Mutations in an antibody Fv directed at an ABM domain-containing protein

Target, an ABM domain-containing protein from Micrococcales: MSIVVVARLFPKPGRKADFLAALEAASPAIHAERGCELYAGHEAPDGSLVLIEKWATQADLDAHAVGEPVLAYRAAKAEFEERPPVVEALVPLGYGDATRGTV

Starting heavy (VH) and light (VL) chains, each numbered sequentially: VH: EVKLVESGGGLVQPGGSRKLSCAASGFTFSEALMAWVRQAPGKGPEWVAFIMKKSGETYYADTVTGRFTISRENAKNTLYLEMSSLRSEDTAMYYCARFPLNEDGSAGLDYWGQGTSVTVSS VL: DVVMTQTPLSLPVSLGDQASISCRSSQSVEEFYGITFFHWYLQKPGQSPKLLIYKVSDRASGVPDRFSGSGSGTDFTLKISRVEAEDLGVYFCSQYQFPKTTFGGGTKLEIK

Modelled complex:
């Protein structure tokens, strides 16, 4: 069963571009990780960022959480972060059409 | 069986230098983040440095930045700590420690060697 | 830096007693993808620290189920349901916010 993650990220005022550069730099290595099916950043209207992720298994997500790519990313963005991210791991409901009912 | 064996400690004068070694066995060394942690007598442990597995990126505690250098030789399963400009407050037991390579997402220093003692005194 | 404060500093017990050790952090311990990076170590006399409990409540390999960890945010507790002689030593809590790990000053579990 795949795992969907929604993370809200909070750049410091005036440092959003630096935060985005750290996320952009980390994304290729994270996309190459085992089981990474989606790792996609979005801007929210309030200036925060929303990251939507999909991992093939819980084991793949667990490995990501302590993997070198995400550790390097966390070190790179730390100076530009106002407060810790809010991260939620979700299980898809899978209603309706498989294409439209899942992420 | 995981085994970490530190060596290279001893008595050193202030301002002196030392190079510590840690021989690793019982796991795939090249796939593990490695650390040095020290413990002064009667005190809690203090993290000193981390080194990434393949990139070789290094991270240091503020108390040792600019004076200590962590390095690794993956082909020899060996971790190093070069210490210079030693001070009395660097007196401690120095441990080599492993950051786990595992699938359950644990992220702690799961195995520590027996340590090597460094004493900085005049 | 995150400061870890343990209480008590010394905990005298009789064998078979329940023991409880507290650790308080100066700020909320980091949680990442549902993982709280808070751990307990036991250092027996003359030995190096050994991982006892990781991720707040998960027992390391070979750790008996009389050890249990709990807590969240800034307040964490280690409990031993029935103290045995092999449990004596100094217990350290720690938190991890890469690349920094900070440790408590220790709680010495000793015989009355």
């Amino acid at each position: 069963m795949s795992i969907v993650v929604v993370a809200r990220l909070f750049p410091k005022p005036g440092r959003k571009a630096d935060f985005l550069a750290a996320l952009e730099a980390a994304s290729p290595a994270i996309h190459a990780e085992r089981g990474c099916e989606l790792y996609a950043g979005h801007e929210a209207p309030d200036g925060s960022l929303v990251l939507i992720e999909k991992w093939a298994t819980q084991a793949d997500l667990d490995a990501h959480a302590v993997g070198e790519p995400v550790l390097a990313y966390r070190a790179a963005k730390a100076e530009f972060e106002e407060r810790p991210p809010v991260v939620e791991a979700l299980v898809p409901l899978g209603y309706g059409d498989a294409t439209r009912g899942t992420v | 069986e995981v085994k970490l064996v530190e060596s290279g400690g001893g008595l050193v004068q202030p301002g002196g230098s030392r190079k510590l070694s840690c021989a690793a066995s019982g796991f795939t060394f090249s796939e593990a983040l490695m650390a040095w942690v020290r413990q002064a007598p009667g005190k809690g442990p203090e993290w000193v440095a981390f080194i990434m597995k393949k990139s070789g990126e290094t991270y240091y505690a503020d108390t040792v930045t600019g004076r200590f250098t962590i390095s690794r030789e993956n082909a020899k399963n060996t971790l190093y700590l070069e210490m210079s400009s030693l001070r009395s407050e660097d007196t401690a037991m120095y441990y080599c420690a492993r950051f786990p390579l595992n699938e359950d997402g644990s992220a702690g220093l799961d195995y520590w060697g027996q340590g090597t003692s460094v004493t900085v005194s005049s | 830096d995150v400061v870890m404060t343990q209480t008590p500093l010394s905990l005298p017990v009789s064998l078979g007693d329940q023991a409880s050790i507290s650790c308080r952090s100066s700020q909320s311990v980091e949680e990442f993808y549902g993982i709280t990076f808070f751990h307990w170590y036991l250092q027996k006399p003359g030995q190096s620290p050994k991982l006892l409990i990781y991720k707040v409540s998960d027992r390391a390999s070979g750790v008996p189920d009389r050890f249990s960890g709990s807590g969240s945010g800034t307040d964490f507790t280690l409990k031993i349901s029935r103290v045995e002689a092999e449990d004596l030593g100094v217990y350290f809590c720690s938190q991890y916010q890469f690349p920094k790990t900070t440790f408590g000053g220790g709680t010495k579990l000793e015989i009355k």

All structures and effects described here come from computational prediction, with no laboratory measurement behind them.

1. The first step mutates light Phe98 to Tyr in CDR-L3, where the ring rests on target Leu71 and Ala75. Predicted binding is essentially unchanged, and the starting design remains the parent sequence. Tyrosine keeps both contacts, so its hydroxyl seems to add little.

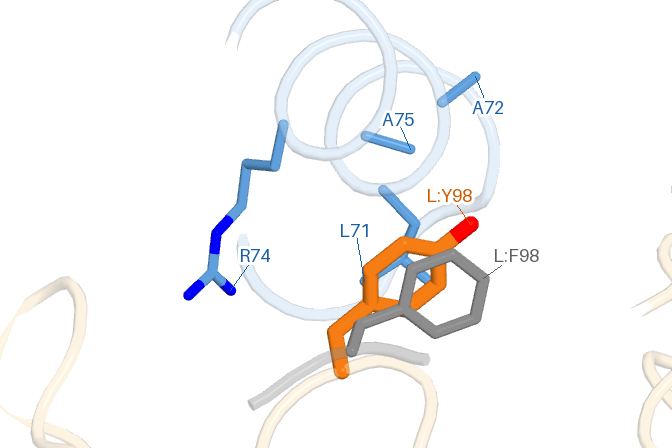
Light Phe98 to Tyr, with the old side chain gray, the new one orange, and target Leu71, Ala72, Arg74 and Ala75 blue. These views use one predicted model apiece and draw its polar contacts as dashes; a bond that most other predictions lack is treated as absent in the text.

2. Heavy Leu109 to Phe enlarges a CDR-H3 residue that has no lasting contact with the target. The variant is expected to bind about equally well and is not kept. Phenylalanine likewise finds no partner.

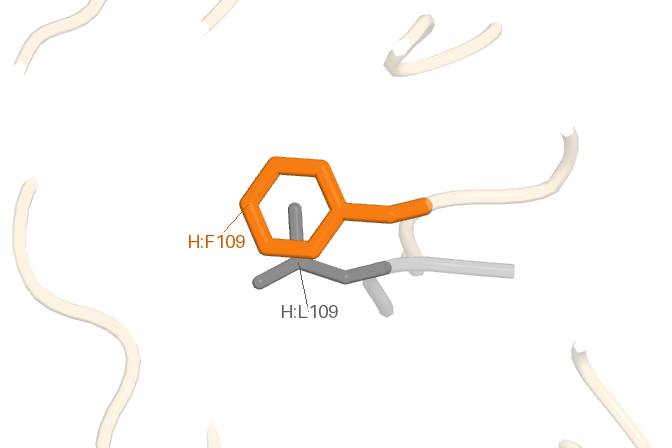
Heavy Leu109 to Phe, with no target residue near enough to show.

3. In CDR-L1, light Ile35 to Asp replaces a residue that grazes target Ala65. Binding is predicted to stay much the same, and isoleucine is retained. Aspartate makes no steady contact, suggesting that the original one matters little.

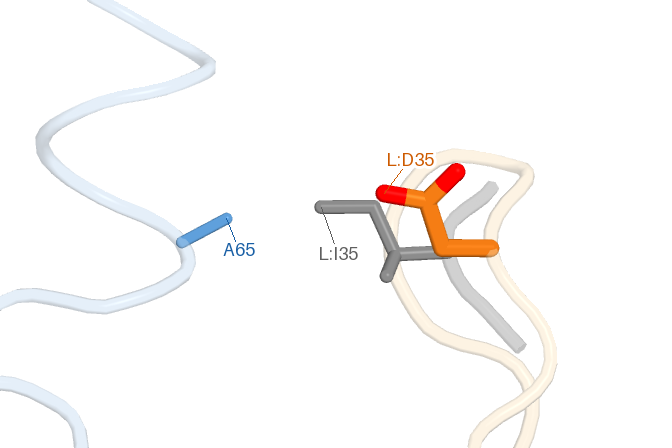
Light Ile35 to Asp beside target Ala65.

4. Heavy Met52 to Arg alters a CDR-H2 residue lying against Glu68, Leu71 and Ala72 on a target helix. The mutation is predicted to weaken binding and is discarded. Arginine cannot be placed reliably. Despite the nearby glutamate, its charge may suit this partly nonpolar patch poorly.

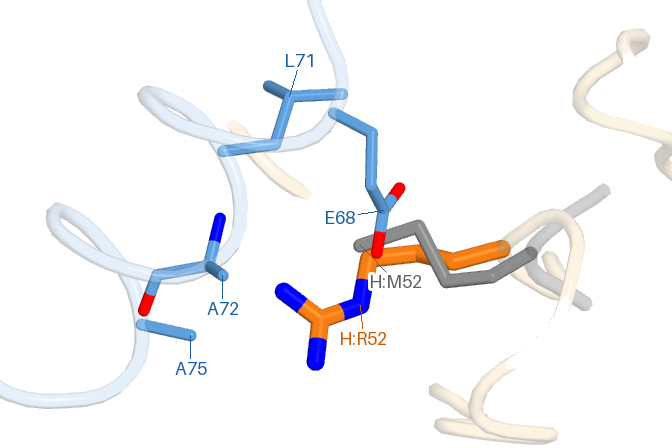
Heavy Met52 to Arg with target Glu68, Leu71, Ala72 and Ala75.

5. Light Tyr96 to Ser removes a CDR-L3 ring that just reaches target Leu71. The result is expected to be a stronger binder and becomes the parent sequence. Serine only brushes target Arg74, but light Phe37 now packs against that arginine and light Pro99 against target Ala75, while some packing at target Ala65 and Val66 is lost. The smaller residue may let its neighbours settle onto the helix.

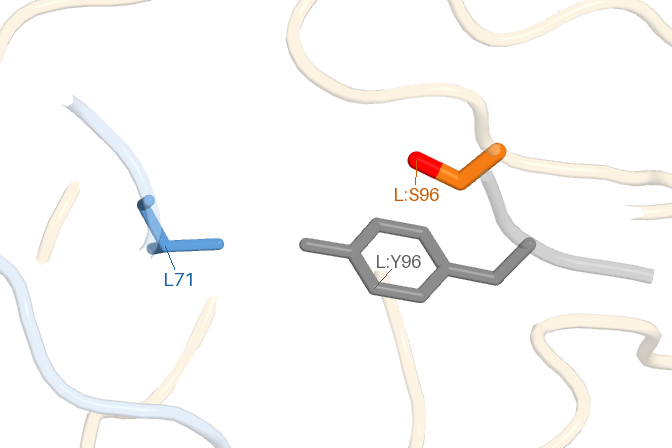
Light Tyr96 to Ser near target Leu71.

6. Light Tyr33 to Asn changes a CDR-L1 residue that hydrogen bonds to target Glu53 and His64 and packs against both, along with Leu61, Ala65 and Val87. Weaker binding is predicted, so tyrosine stays. Asparagine holds only target Ala65. It is probably too short to reach the polar partners and too small to replace the ring.

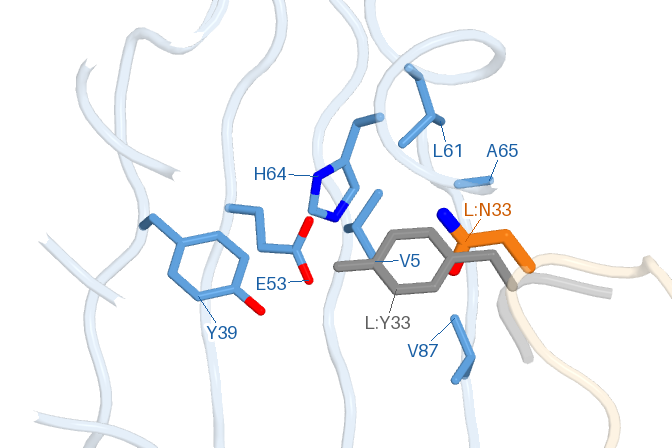
Light Tyr33 to Asn among target Val5, Tyr39, Glu53, Leu61, His64, Ala65 and Val87.

7. Heavy Ser55 to Arg lengthens a CDR-H2 residue in marginal contact with target Glu68. The predicted effect is neutral, and the parent sequence stands. Arginine forms neither a salt bridge nor any other persistent contact with the target.

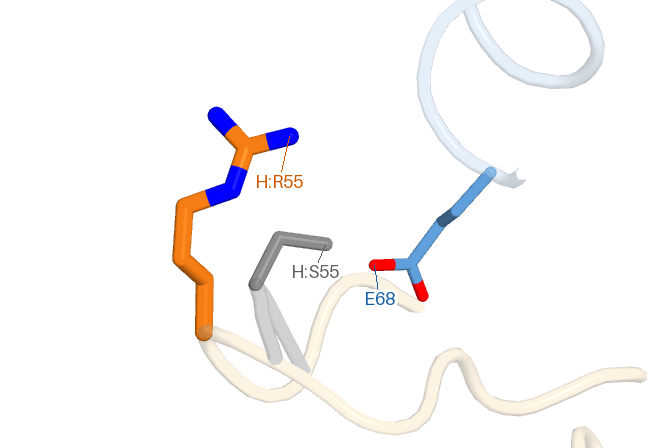
Heavy Ser55 to Arg near target Glu68.

8. In CDR-H1, heavy Leu33 to Ser shortens a side chain that skims target Glu68 and Leu71. Expected binding hardly moves, and leucine is kept. Serine has no stable target contact. Heavy Asn102 and Glu103 gain hydrogen bonds while light Pro99 leaves target Ala75, changes that may cancel.

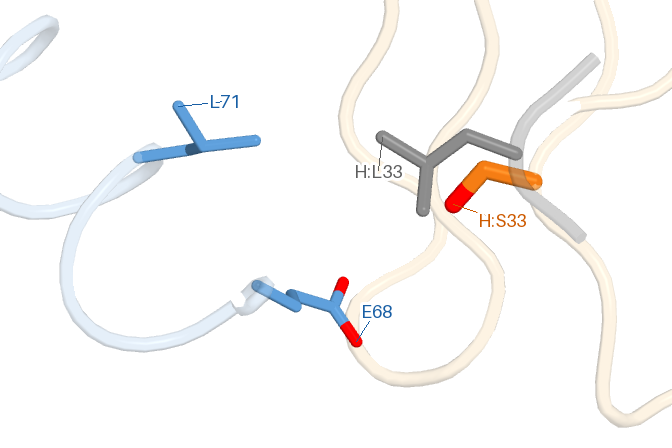
Heavy Leu33 to Ser with target Glu68 and Leu71.

9. Heavy Met52 to Phe revisits the residue covering target Glu68, Leu71 and Ala72. The variant is expected to be a comparable binder and is not adopted. The ring preserves these contacts and adds target Ala75. Heavy Lys53 trades a backbone hydrogen bond to target Glu68 for a salt bridge, but heavy Glu57 brings a like charge close to that glutamate. Together with step 4, this suggests that the position prefers nonpolar side chains.

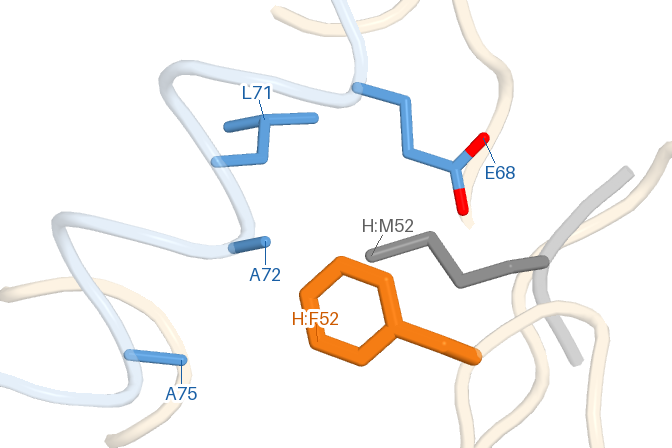
Heavy Met52 to Phe with target Glu68, Leu71, Ala72 and Ala75.

10. This step combines heavy Leu101 to Lys and heavy Glu103 to Val in CDR-H3 with light Phe98 to Met. The original residues lie against target Gly67, Asp62 and Leu71, respectively. The set is predicted to weaken binding and is dropped. Methionine still meets target Leu71, but both new heavy residues disengage. Their lost packing may be responsible, although no mutation is isolated.

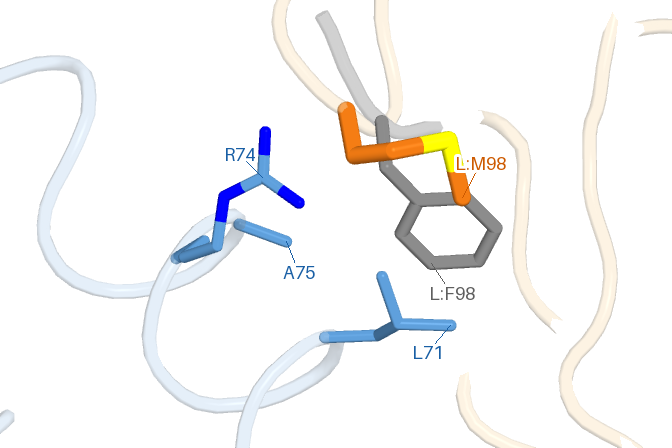
Light Phe98 to Met with target Leu71, Arg74 and Ala75.

11. Heavy Lys54 to Ser in CDR-H2 accompanies heavy Phe99 to Gln and heavy Ala107 to Gly in CDR-H3. The lysine grazes target Glu68, the phenylalanine rests on target Leu71, and the alanine has no steady partner. Together the mutations are predicted to strengthen binding, and all enter the parent sequence. Serine and glutamine only brush those same partners, glycine has none, and light Phe98 regains target Ala75. These contacts do not clearly explain the gain.

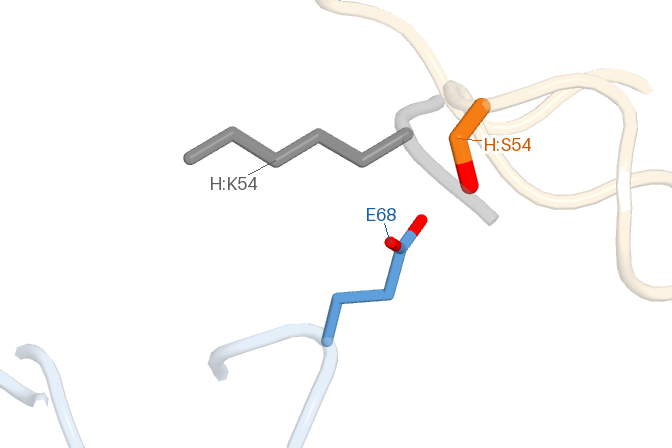
Heavy Lys54 to Ser beside target Glu68.

12. Heavy Ser54 to Lys is combined with light Glu30 to Gln in CDR-L1 and light Gln97 to Asp in CDR-L3. Beforehand, the serine skims target Glu68, and light Glu30 forms a salt bridge with target Arg74, which light Gln97 just reaches. This variant is expected to be a weaker binder and is set aside. Light Asp97 takes over the bridge, while light Gln30 and heavy Lys54 merely graze target Pro84 and Glu68. Light Ser96 loses the backbone hydrogen bond it makes to target Arg74 in the parent sequence. The relocated charge may be an imperfect substitute, though the restored lysine could also contribute.

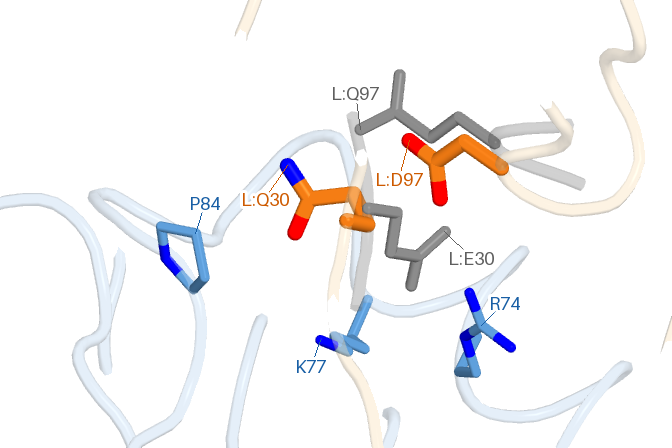
Light Glu30 to Gln and light Gln97 to Asp with target Arg74, Lys77 and Pro84.

13. Heavy Ser54 to Leu, light Glu30 to Gln and light Phe32 to Leu come together. The serine brushes target Glu68, the glutamate pairs with target Arg74, and the CDR-L1 ring covers target Ala65, Val70 and Arg74. Binding is predicted to weaken greatly, and none is kept. Heavy Leu54 gains packing and a backbone hydrogen bond at target Glu68. However, light Leu32 retains only target Arg74, light Gln30 offers it a hydrogen bond in place of the salt bridge, and the bond from light Ser96 disappears. A looser hold around this arginine plausibly outweighs the gains.

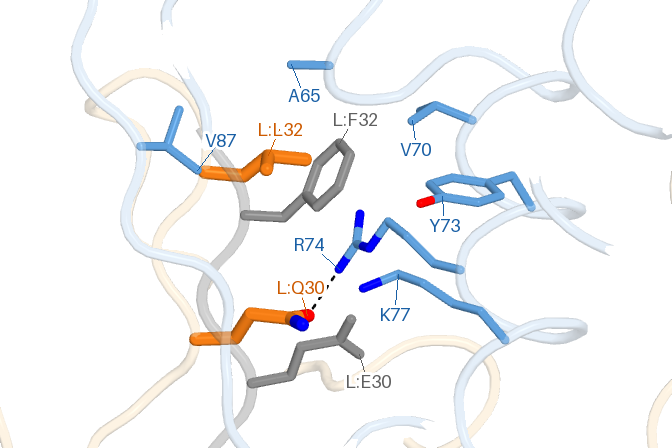
Light Phe32 to Leu and light Glu30 to Gln with target Ala65, Val70, Tyr73, Arg74 and Lys77.

14. Light Phe37 to Leu replaces a CDR-L1 ring that lies against target Arg74. A weaker binder is expected, so phenylalanine remains. Leucine scarcely reaches the arginine, and the backbone bond from light Ser96 is again lost. An aromatic face probably supports the flat, charged end of arginine better than a branched chain does.

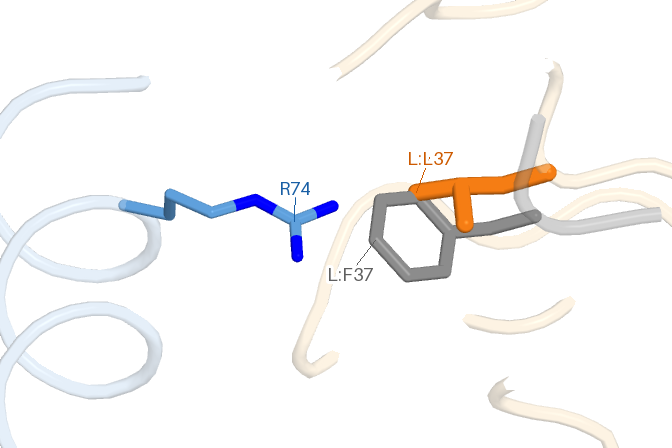
Light Phe37 to Leu beside target Arg74.

15. Within CDR-L1, light Tyr33 to Arg joins light Ile35 to Pro and light Phe37 to Asn. The tyrosine occupies its site at target Glu53 and His64, the isoleucine skims target Ala65 and Val66, and the phenylalanine supports target Arg74. The combination is expected to be a far weaker binder and is rejected. None of the new residues can be positioned with confidence. Loss of both rings is a likely cause, given steps 6 and 14, and proline may also distort the loop.

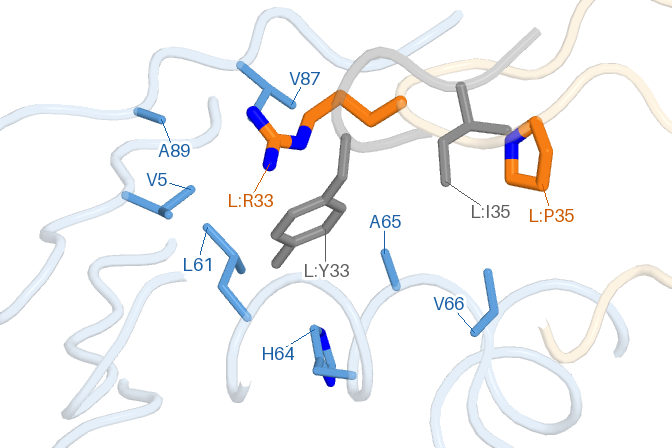
Light Tyr33 to Arg and light Ile35 to Pro with target Val5, Leu61, His64, Ala65, Val66 and Val87.

16. This step makes heavy Leu33 to Asp, heavy Pro100 to Val and light Ser96 to Thr. The leucine grazes target Leu71, the CDR-H3 proline has no lasting contact, and the serine backbone bonds to target Arg74. Much weaker binding is predicted, leaving the parent sequence as it is. Aspartate sits near the like charge of target Glu68, and neither valine nor threonine engages the target. Heavy Met52 also loses its packing against target Ala72, as does light Tyr33 against target Glu53. Repulsion and altered loop shape may both contribute.

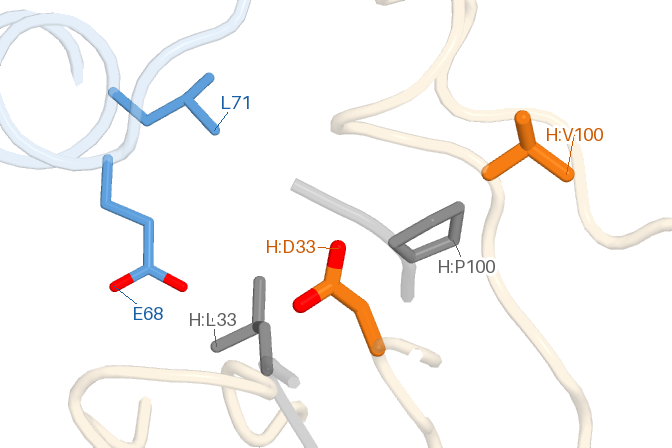
Heavy Leu33 to Asp and heavy Pro100 to Val with target Glu68 and Leu71.

17. Heavy Ser106 to Thr adds a methyl group to a CDR-H3 residue that brushes target Val66. The mutation is predicted to strengthen binding and is carried forward. Threonine itself makes no steady contact, but heavy Asn102 gains a hydrogen bond between its backbone and that of target Val66. New salt bridges link heavy Glu103 to target Arg34 and light Glu30 to target Lys77. The branched side chain may act indirectly by favouring a better-fitting loop shape.

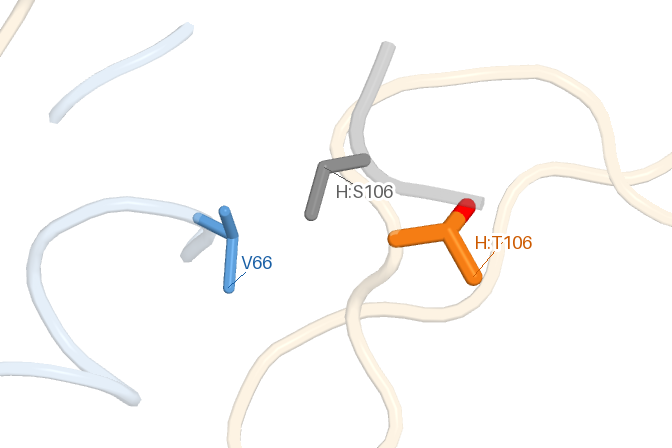
Heavy Ser106 to Thr near target Val66.

18. Heavy Leu101 to Phe enlarges a CDR-H3 residue in glancing contact with target Val66, Gly67, Glu68 and Leu71. Little change in binding is expected, and leucine stays. The ring packs against the last three, but light Glu30 loses target Lys77 and light Tyr33 loses target Val87, perhaps offsetting the benefit.

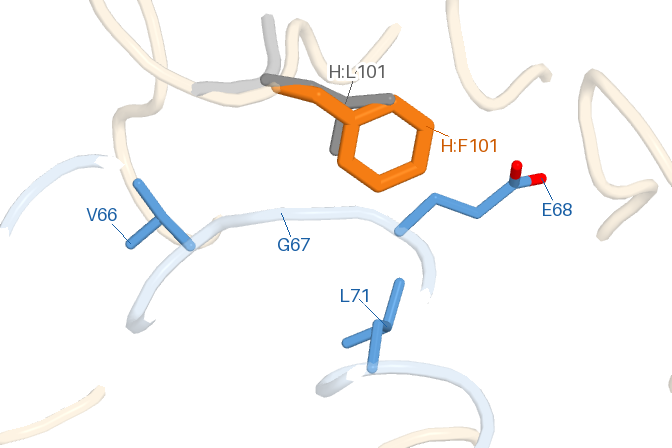
Heavy Leu101 to Phe with target Val66, Gly67, Glu68 and Leu71.

The best design carries light Tyr96 to Ser together with heavy Lys54 to Ser, Phe99 to Gln, Ser106 to Thr and Ala107 to Gly. Its interface is modelled with confidence, and it is expected to be a far stronger binder than the starting design.

Final sequences: VH: EVKLVESGGGLVQPGGSRKLSCAASGFTFSEALMAWVRQAPGKGPEWVAFIMKSSGETYYADTVTGRFTISRENAKNTLYLEMSSLRSEDTAMYYCARQPLNEDGTGGLDYWGQGTSVTVSS VL: DVVMTQTPLSLPVSLGDQASISCRSSQSVEEFYGITFFHWYLQKPGQSPKLLIYKVSDRASGVPDRFSGSGSGTDFTLKISRVEAEDLGVYFCSQSQFPKTTFGGGTKLEIK

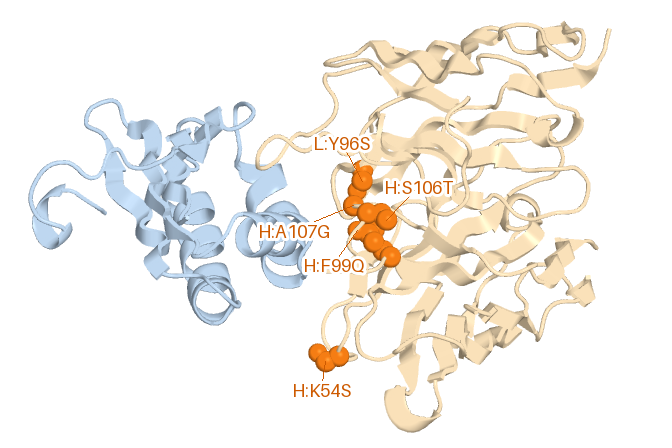
The final complex, with the target pale blue, the binder pale orange and the side chains that differ from the start as orange spheres.

The predictions favour a binder that grips the helical target surface from Leu61 to Lys77, above all through CDR-L1. Light Tyr33 supplies both a ring for packing and hydrogen bonds to target Glu53 and His64. Target Arg74 is best served by an aromatic residue at light 37 and, judging from combined mutations, by a ring at light 32 and an acid at light 30. Serine is preferred to tyrosine at light 96, whose backbone also bonds to this arginine. Around target Leu71, Ala72 and Ala75, methionine or phenylalanine suits heavy 52, and phenylalanine or tyrosine suits light 98. Threonine at heavy 106 appears to help heavy Asn102 and Glu103 reach target Val66 and Arg34.

The predictions argue against removing the CDR-L1 rings, placing arginine at heavy 52 and, less certainly, adding an acid beside target Glu68. Extra bulk alone brings no predicted benefit. The gains instead accompany changes at the margins of the interface, which seem to let neighbouring residues fit more closely.